Researcher: An arginine sits on a loop just past a run of prolines in our target, a Sushi domain of mouse complement receptor type 2.

The target sequence is: ILCPPPPPVRNGSHTGSFSENVPYGSTVTYTCDPSPEKGVSFTLIGEKTINCTTGSQKTGIWSGPAPYCVL

The starting antibody Fv is: VH: QVQLVQSGAEVKKPGASVKVSCKASGYTFTEYYMNWVRQAPRQGLEWMGMILPELDKIRYAQKFKDRVTMTRDTSTSTVYMELSSLRSEDTAVYYCARDEPRTQEQGLDYWGQGTLVTVSS VL: DIVMTQTPLSLSVTPGQPASISCRSSESLVSKNGANFLYWYLHKPGQPPQLLIYLASNRFSGVPDRFSGSGSGTDFTLKISRVEAEDVGVYYCMQSRTDRFTFGGGTKVEIK

How do they meet?

Modeller: With each chain numbered sequentially, that arginine is target R10. It forms a salt bridge with heavy-chain D99 and lies against light-chain F37 and F101. The heavy chain also covers the target strand bearing Y68. All structures and outcomes here come from computation, and none from experiment.

Researcher: The first trial pairs heavy-chain R59G with light-chain A35D. The arginine bridges to target E37, and the alanine rests on target P8. What happens?

Modeller: Predicted affinity is about the same, so the start remains the parent, the design each trial builds on. The bridge is lost, the aspartate still meets P8, and heavy-chain R102 gains a backbone hydrogen bond with target A66. The swaps could be individually neutral or could offset each other.

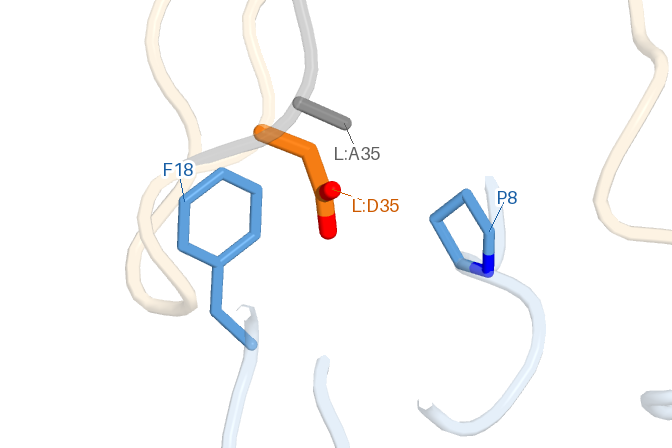
Light-chain A35D is shown by target P8 and F18, with the old side chain gray, the new one orange and target residues blue. These views use one predicted model apiece and draw its polar contacts as dashes; some don't hold up in repeat predictions, and the text doesn't count them.

Researcher: Heavy-chain K57, in CDR-H2, hydrogen-bonds to the backbone of target L71. What about K57Y?

Modeller: It is predicted to boost binding and is carried forward. Tyrosine keeps that bond and lies against target V70 and L71, so its ring probably suits this nonpolar patch better than lysine does. Heavy-chain R102 also gains hydrogen bonds to target A66 and Y68, while heavy-chain P101 eases off Y68.

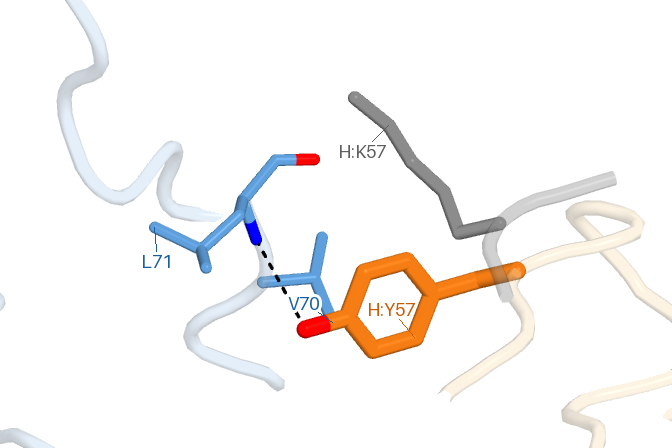
Heavy-chain K57Y is shown with target V70 and L71.

Researcher: And heavy-chain L55V, where the leucine in that loop touches target I45?

Modeller: Predicted affinity hardly moves, and the parent stays. The shorter valine has no lasting contact, and heavy-chain Y57 loses its bond to target L71. Neither interaction seems essential.

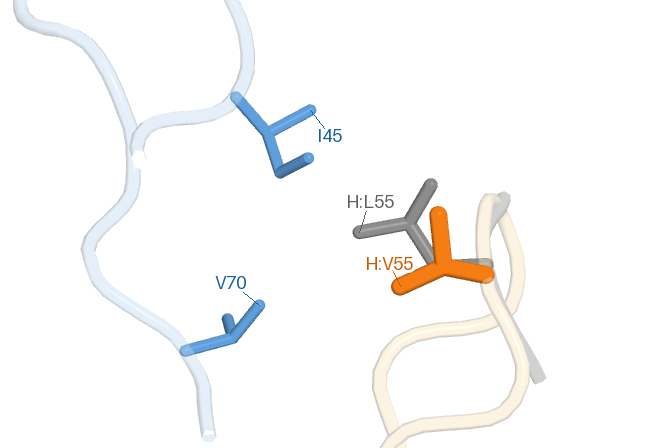
Heavy-chain L55V is shown with target I45 and V70.

Researcher: Take heavy-chain E31Y with light-chain N33H. The glutamate's backbone bonds to target Y68. The asparagine touches target S13 and H14 and bonds to the H14 backbone.

Modeller: Together they are predicted to diminish binding and are dropped. Both hydrogen bonds survive, the histidine sits against target S13 and F18, and heavy-chain P101 returns to Y68. These contacts don't explain the decline or single out either swap.

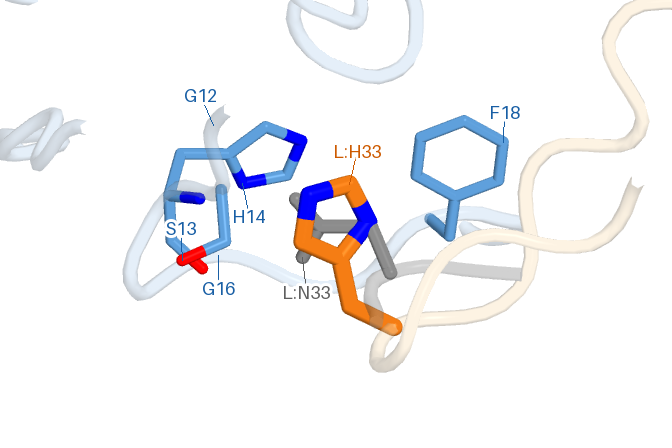
Light-chain N33H is shown with target S13, H14 and F18.

Researcher: Light-chain F101, in CDR-L3, rests against target R10. How does F101L fare?

Modeller: Predicted affinity is lower, so the parent stands. Leucine only grazes R10. Among other shifts, heavy-chain Y33 leaves target Y68 and heavy-chain R102 loses its backbone bond with target A66. In this parent, the aromatic face may support the arginine's flat, charged end in a way leucine cannot.

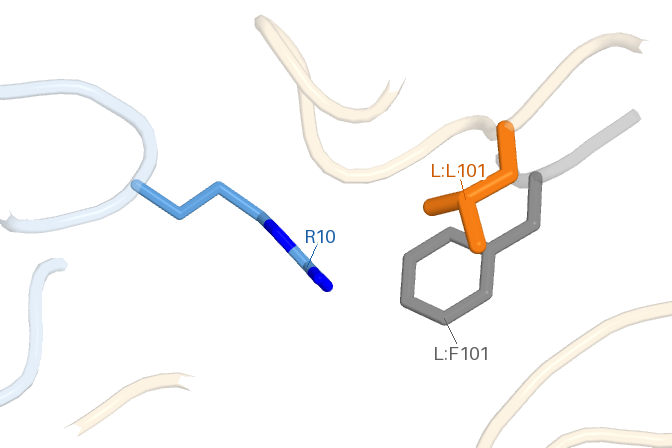
Light-chain F101L is shown with target R10.

Researcher: What does heavy-chain R59K do, at the salt bridge to target E37?

Modeller: It leaves predicted binding much as it was and isn't kept. Lysine loses the bridge and merely brushes target L71. As with glycine there, the result suggests this bridge adds little.

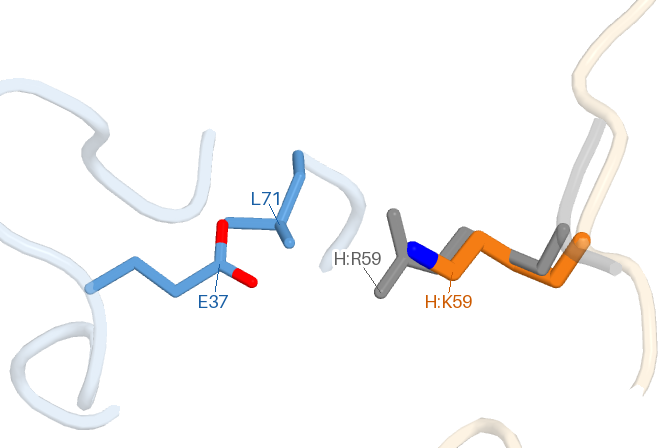
Heavy-chain R59K is shown with target E37 and L71.

Researcher: Light-chain V30, in CDR-L1, has no stable contact with the target. What of V30Q?

Modeller: Predicted affinity is similar, and valine stays. Glutamine finds no partner either, probably because it is too far away.

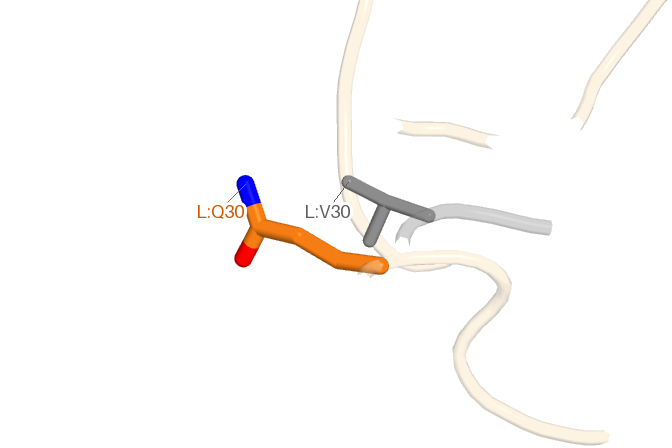
Light-chain V30Q is shown, with no target residue near enough to draw.

Researcher: And light-chain G34F, where the glycine just skims target F18?

Modeller: There is no real change in predicted binding, so the parent is retained. Even the large ring only skims F18, so the added bulk apparently buries little.

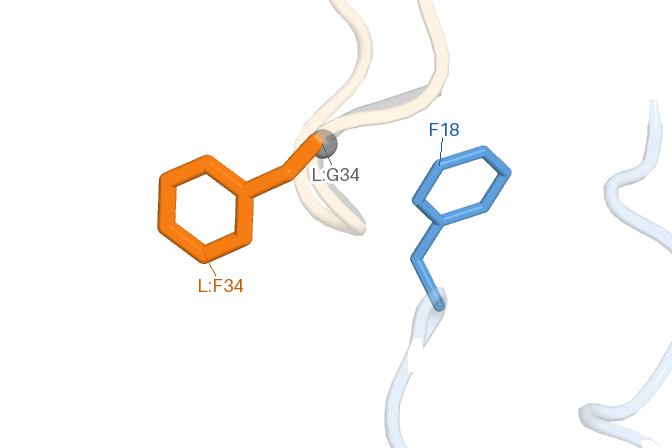
Light-chain G34F is shown with target F18.

Researcher: Consider light-chain F37L with light-chain S96Y. The phenylalanine lies against target P8 and R10, and the serine lightly touches R10.

Modeller: Predicted affinity is far lower, and the pair is discarded. Leucine loses those contacts, while tyrosine presses on R10 and hydrogen-bonds to it. The antibody shifts, rearranging the heavy-chain contacts around target Y68. Removing one ring, adding the other, or both may upset the fit around R10.

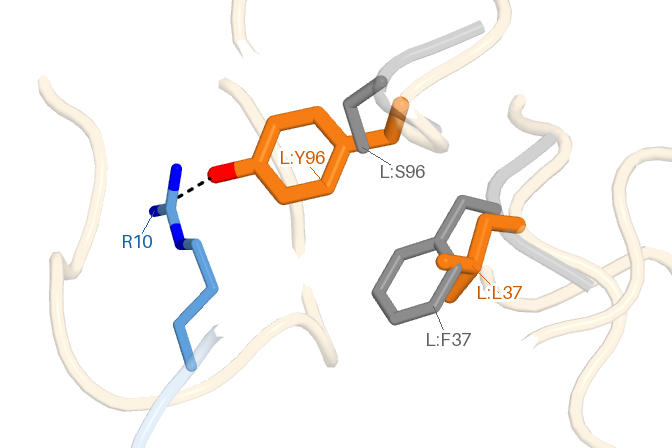
Light-chain F37L and S96Y are shown with target R10, the old binder overlaid on the new pose.

Researcher: Heavy-chain L52, in CDR-H2, leans on target Y68. What follows from L52T?

Modeller: The swap is predicted to diminish binding, so leucine stays. Threonine makes no sustained contact, and heavy-chain E31 loses its bond to Y68, although heavy-chain L55 moves against the ring. A short, polar side chain probably covers that ring poorly.

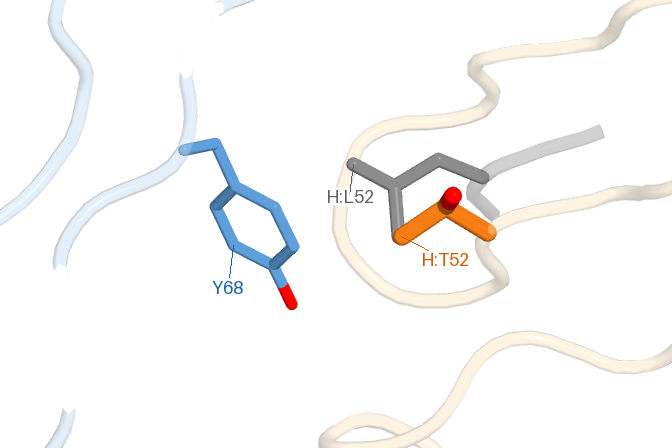
Heavy-chain L52T is shown with target Y68.

Researcher: Heavy-chain Y33, in CDR-H1, also touches target Y68. What about Y33F?

Modeller: Predicted affinity holds level, and the parent is unchanged. Phenylalanine makes the same contact, suggesting the hydroxyl is dispensable.

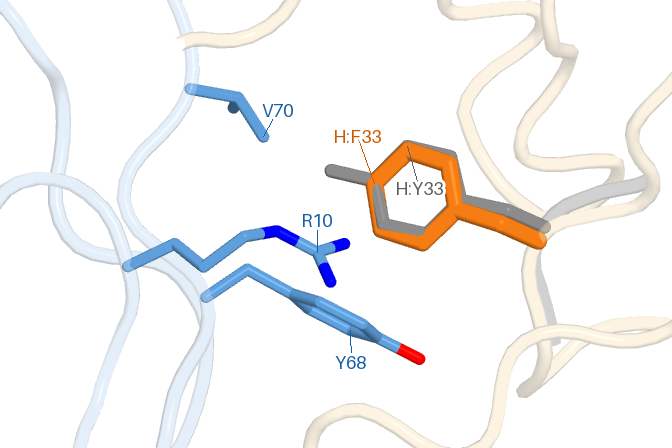
Heavy-chain Y33F is shown with target R10, Y68 and V70.

Researcher: And heavy-chain D99Y, replacing the CDR-H3 aspartate that pairs with target R10?

Modeller: That is predicted to diminish binding sharply and is set aside. The salt bridge disappears, and the antibody sits differently, with the tyrosine against target F18. Lost charge, added bulk or both could be responsible.

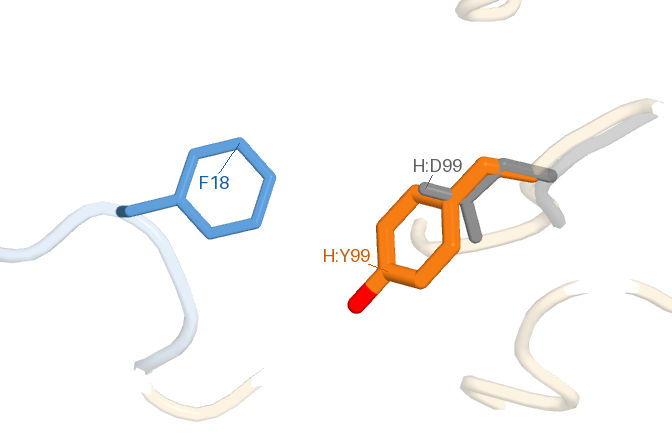
Heavy-chain D99Y is shown with target F18, the old binder overlaid on the new pose.

Researcher: How about light-chain N33G, at the asparagine that meets target S13 and H14?

Modeller: Predicted affinity is roughly equal, and asparagine stays. Glycine gives up the hydrogen bond and only brushes target S13 and F18, so the asparagine's contacts seem to be worth little overall.

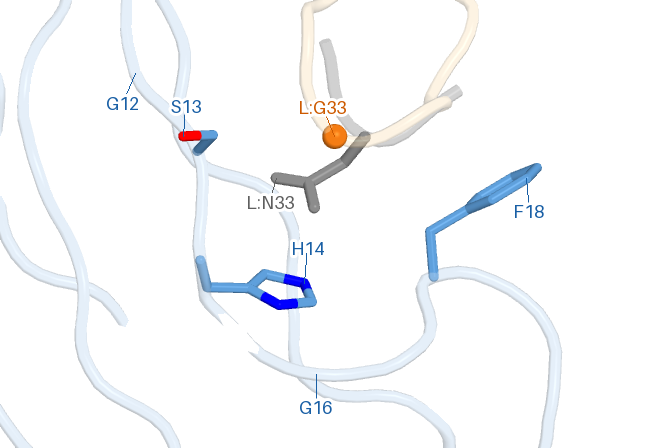
Light-chain N33G is shown with target S13, H14 and F18.

Researcher: Light-chain S31, in CDR-L1, makes no persistent contact. What does S31N do?

Modeller: Predicted affinity is higher, and this becomes the parent. Asparagine hydrogen-bonds to the backbone of target G12, and light-chain N33 gains a bond to the backbone of target G16. The longer amide probably spans a gap that serine cannot.

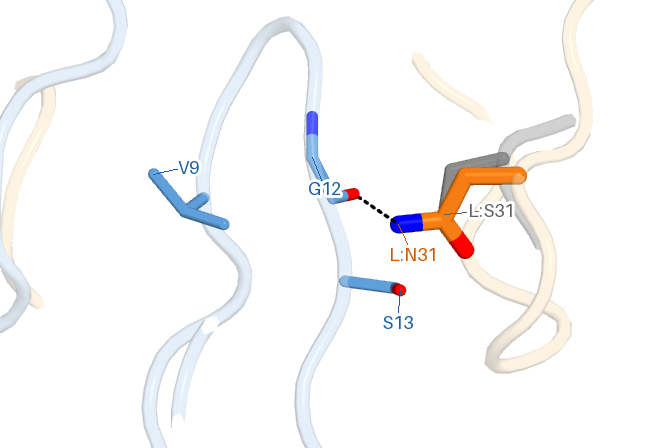
Light-chain S31N is shown with target V9, G12 and S13.

Researcher: Next comes heavy-chain P101T with light-chain F101L. The proline grazes target P8, R10 and Y68, and the phenylalanine rests on R10.

Modeller: The pair is predicted to boost binding, and both swaps are carried forward. Threonine grazes the same residues, and leucine hardly meets R10. Light-chain S96 stops leaning on R10, but light-chain D99 gains a salt bridge to it, and heavy-chain Q104 settles against target P4. Replacing proline may let CDR-H3 adjust, and the smaller leucine may admit the aspartate. Leucine alone lowers predicted affinity in an earlier parent, so context seems to matter, but no trial isolates the threonine.

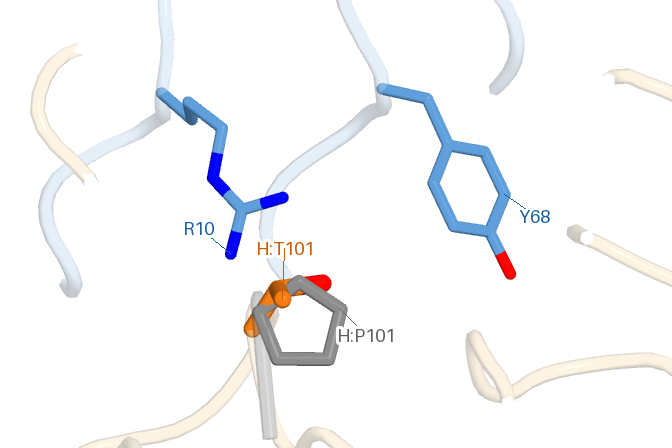
Heavy-chain P101T is shown with target R10 and Y68.

Researcher: What about light-chain N31F with light-chain T98I? The asparagine bonds to target G12, and the threonine lightly touches target R10 and N11.

Modeller: Predicted affinity is much lower, and neither is kept. Phenylalanine cannot make that bond and lies against target D33, while isoleucine has no firm contact. R10 loses its bridge with light-chain D99 and its bond to the light-chain S96 backbone. Losing these polar links likely explains the fall, though the swaps can't be separated.

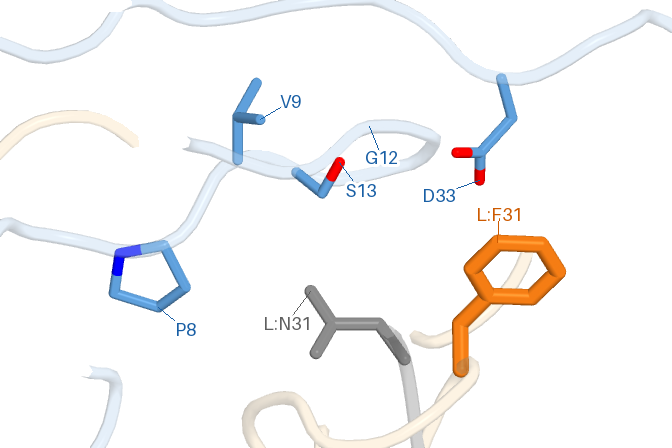
Light-chain N31F is shown with target G12, S13 and D33.

Researcher: And heavy-chain E31Q, where the backbone bonds to target Y68?

Modeller: Predicted binding is essentially unaltered, so glutamate stays. The bond persists, as is reasonable for one that doesn't use the side chain.

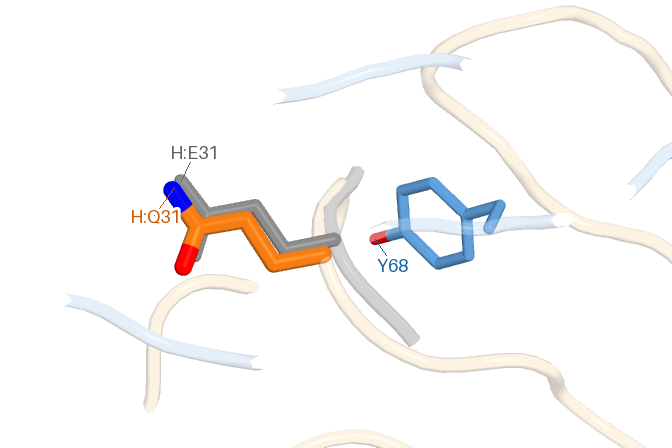
Heavy-chain E31Q is shown with target Y68.

Researcher: What does heavy-chain D99S do, at the salt bridge with target R10?

Modeller: It is predicted to diminish binding greatly, and the parent stands. Serine has no stable contact, and heavy-chain Q104 and Q106 lose their bonds to the backbones of target P5 and P8. Since small serine and bulky tyrosine both fare badly, the missing charge is the likely common cause.

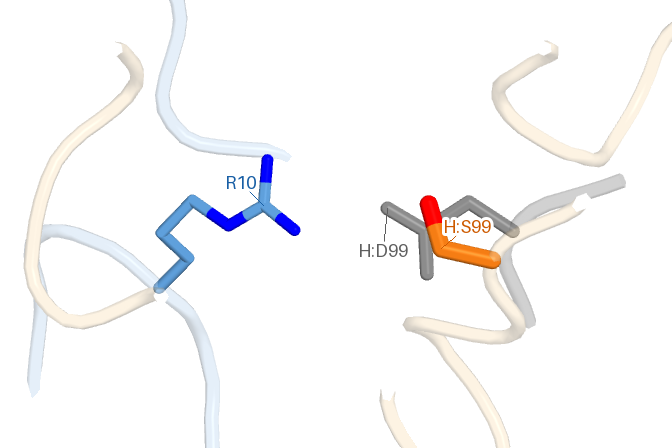
Heavy-chain D99S is shown with target R10.

Researcher: Which design ranks best overall?

Modeller: The one carrying heavy-chain K57Y and P101T with light-chain S31N and F101L. Its predicted affinity is far higher than the start's, and its interface is modelled with confidence.

Its sequence is: VH: QVQLVQSGAEVKKPGASVKVSCKASGYTFTEYYMNWVRQAPRQGLEWMGMILPELDYIRYAQKFKDRVTMTRDTSTSTVYMELSSLRSEDTAVYYCARDETRTQEQGLDYWGQGTLVTVSS VL: DIVMTQTPLSLSVTPGQPASISCRSSESLVNKNGANFLYWYLHKPGQPPQLLIYLASNRFSGVPDRFSGSGSGTDFTLKISRVEAEDVGVYYCMQSRTDRLTFGGGTKVEIK

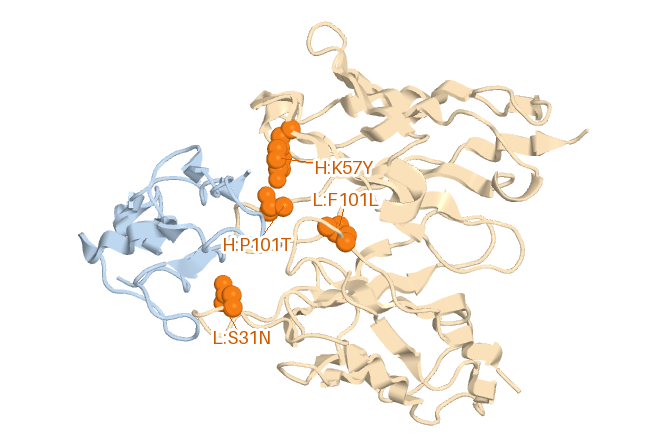
The final complex is shown with the target pale blue, the binder pale orange and side chains that differ from the start as orange spheres.

Researcher: So what does this target want from a binder?

Modeller: Above all, the predictions favor acidic partners for target R10: heavy-chain D99, joined in the best design by light-chain D99, with the ring of light-chain F37 alongside. Around target Y68 they favor nonpolar cover from heavy-chain L52, and accept tyrosine or phenylalanine at heavy-chain 33. They prefer tyrosine at heavy-chain 57 against target V70 and L71, and asparagine at light-chain 31 to reach the target G12 backbone. Leucine at light-chain 101 is favored only in the setting that includes heavy-chain T101.

Heavy-chain 55 and 59 and light-chain 30 and 34 tolerate the swaps tried. The predictions argue against removing the charge at heavy-chain 99, putting a short polar residue at heavy-chain 52, trading the ring at light-chain 37 for one at 96, or making light-chain 31 and 98 hydrophobic together.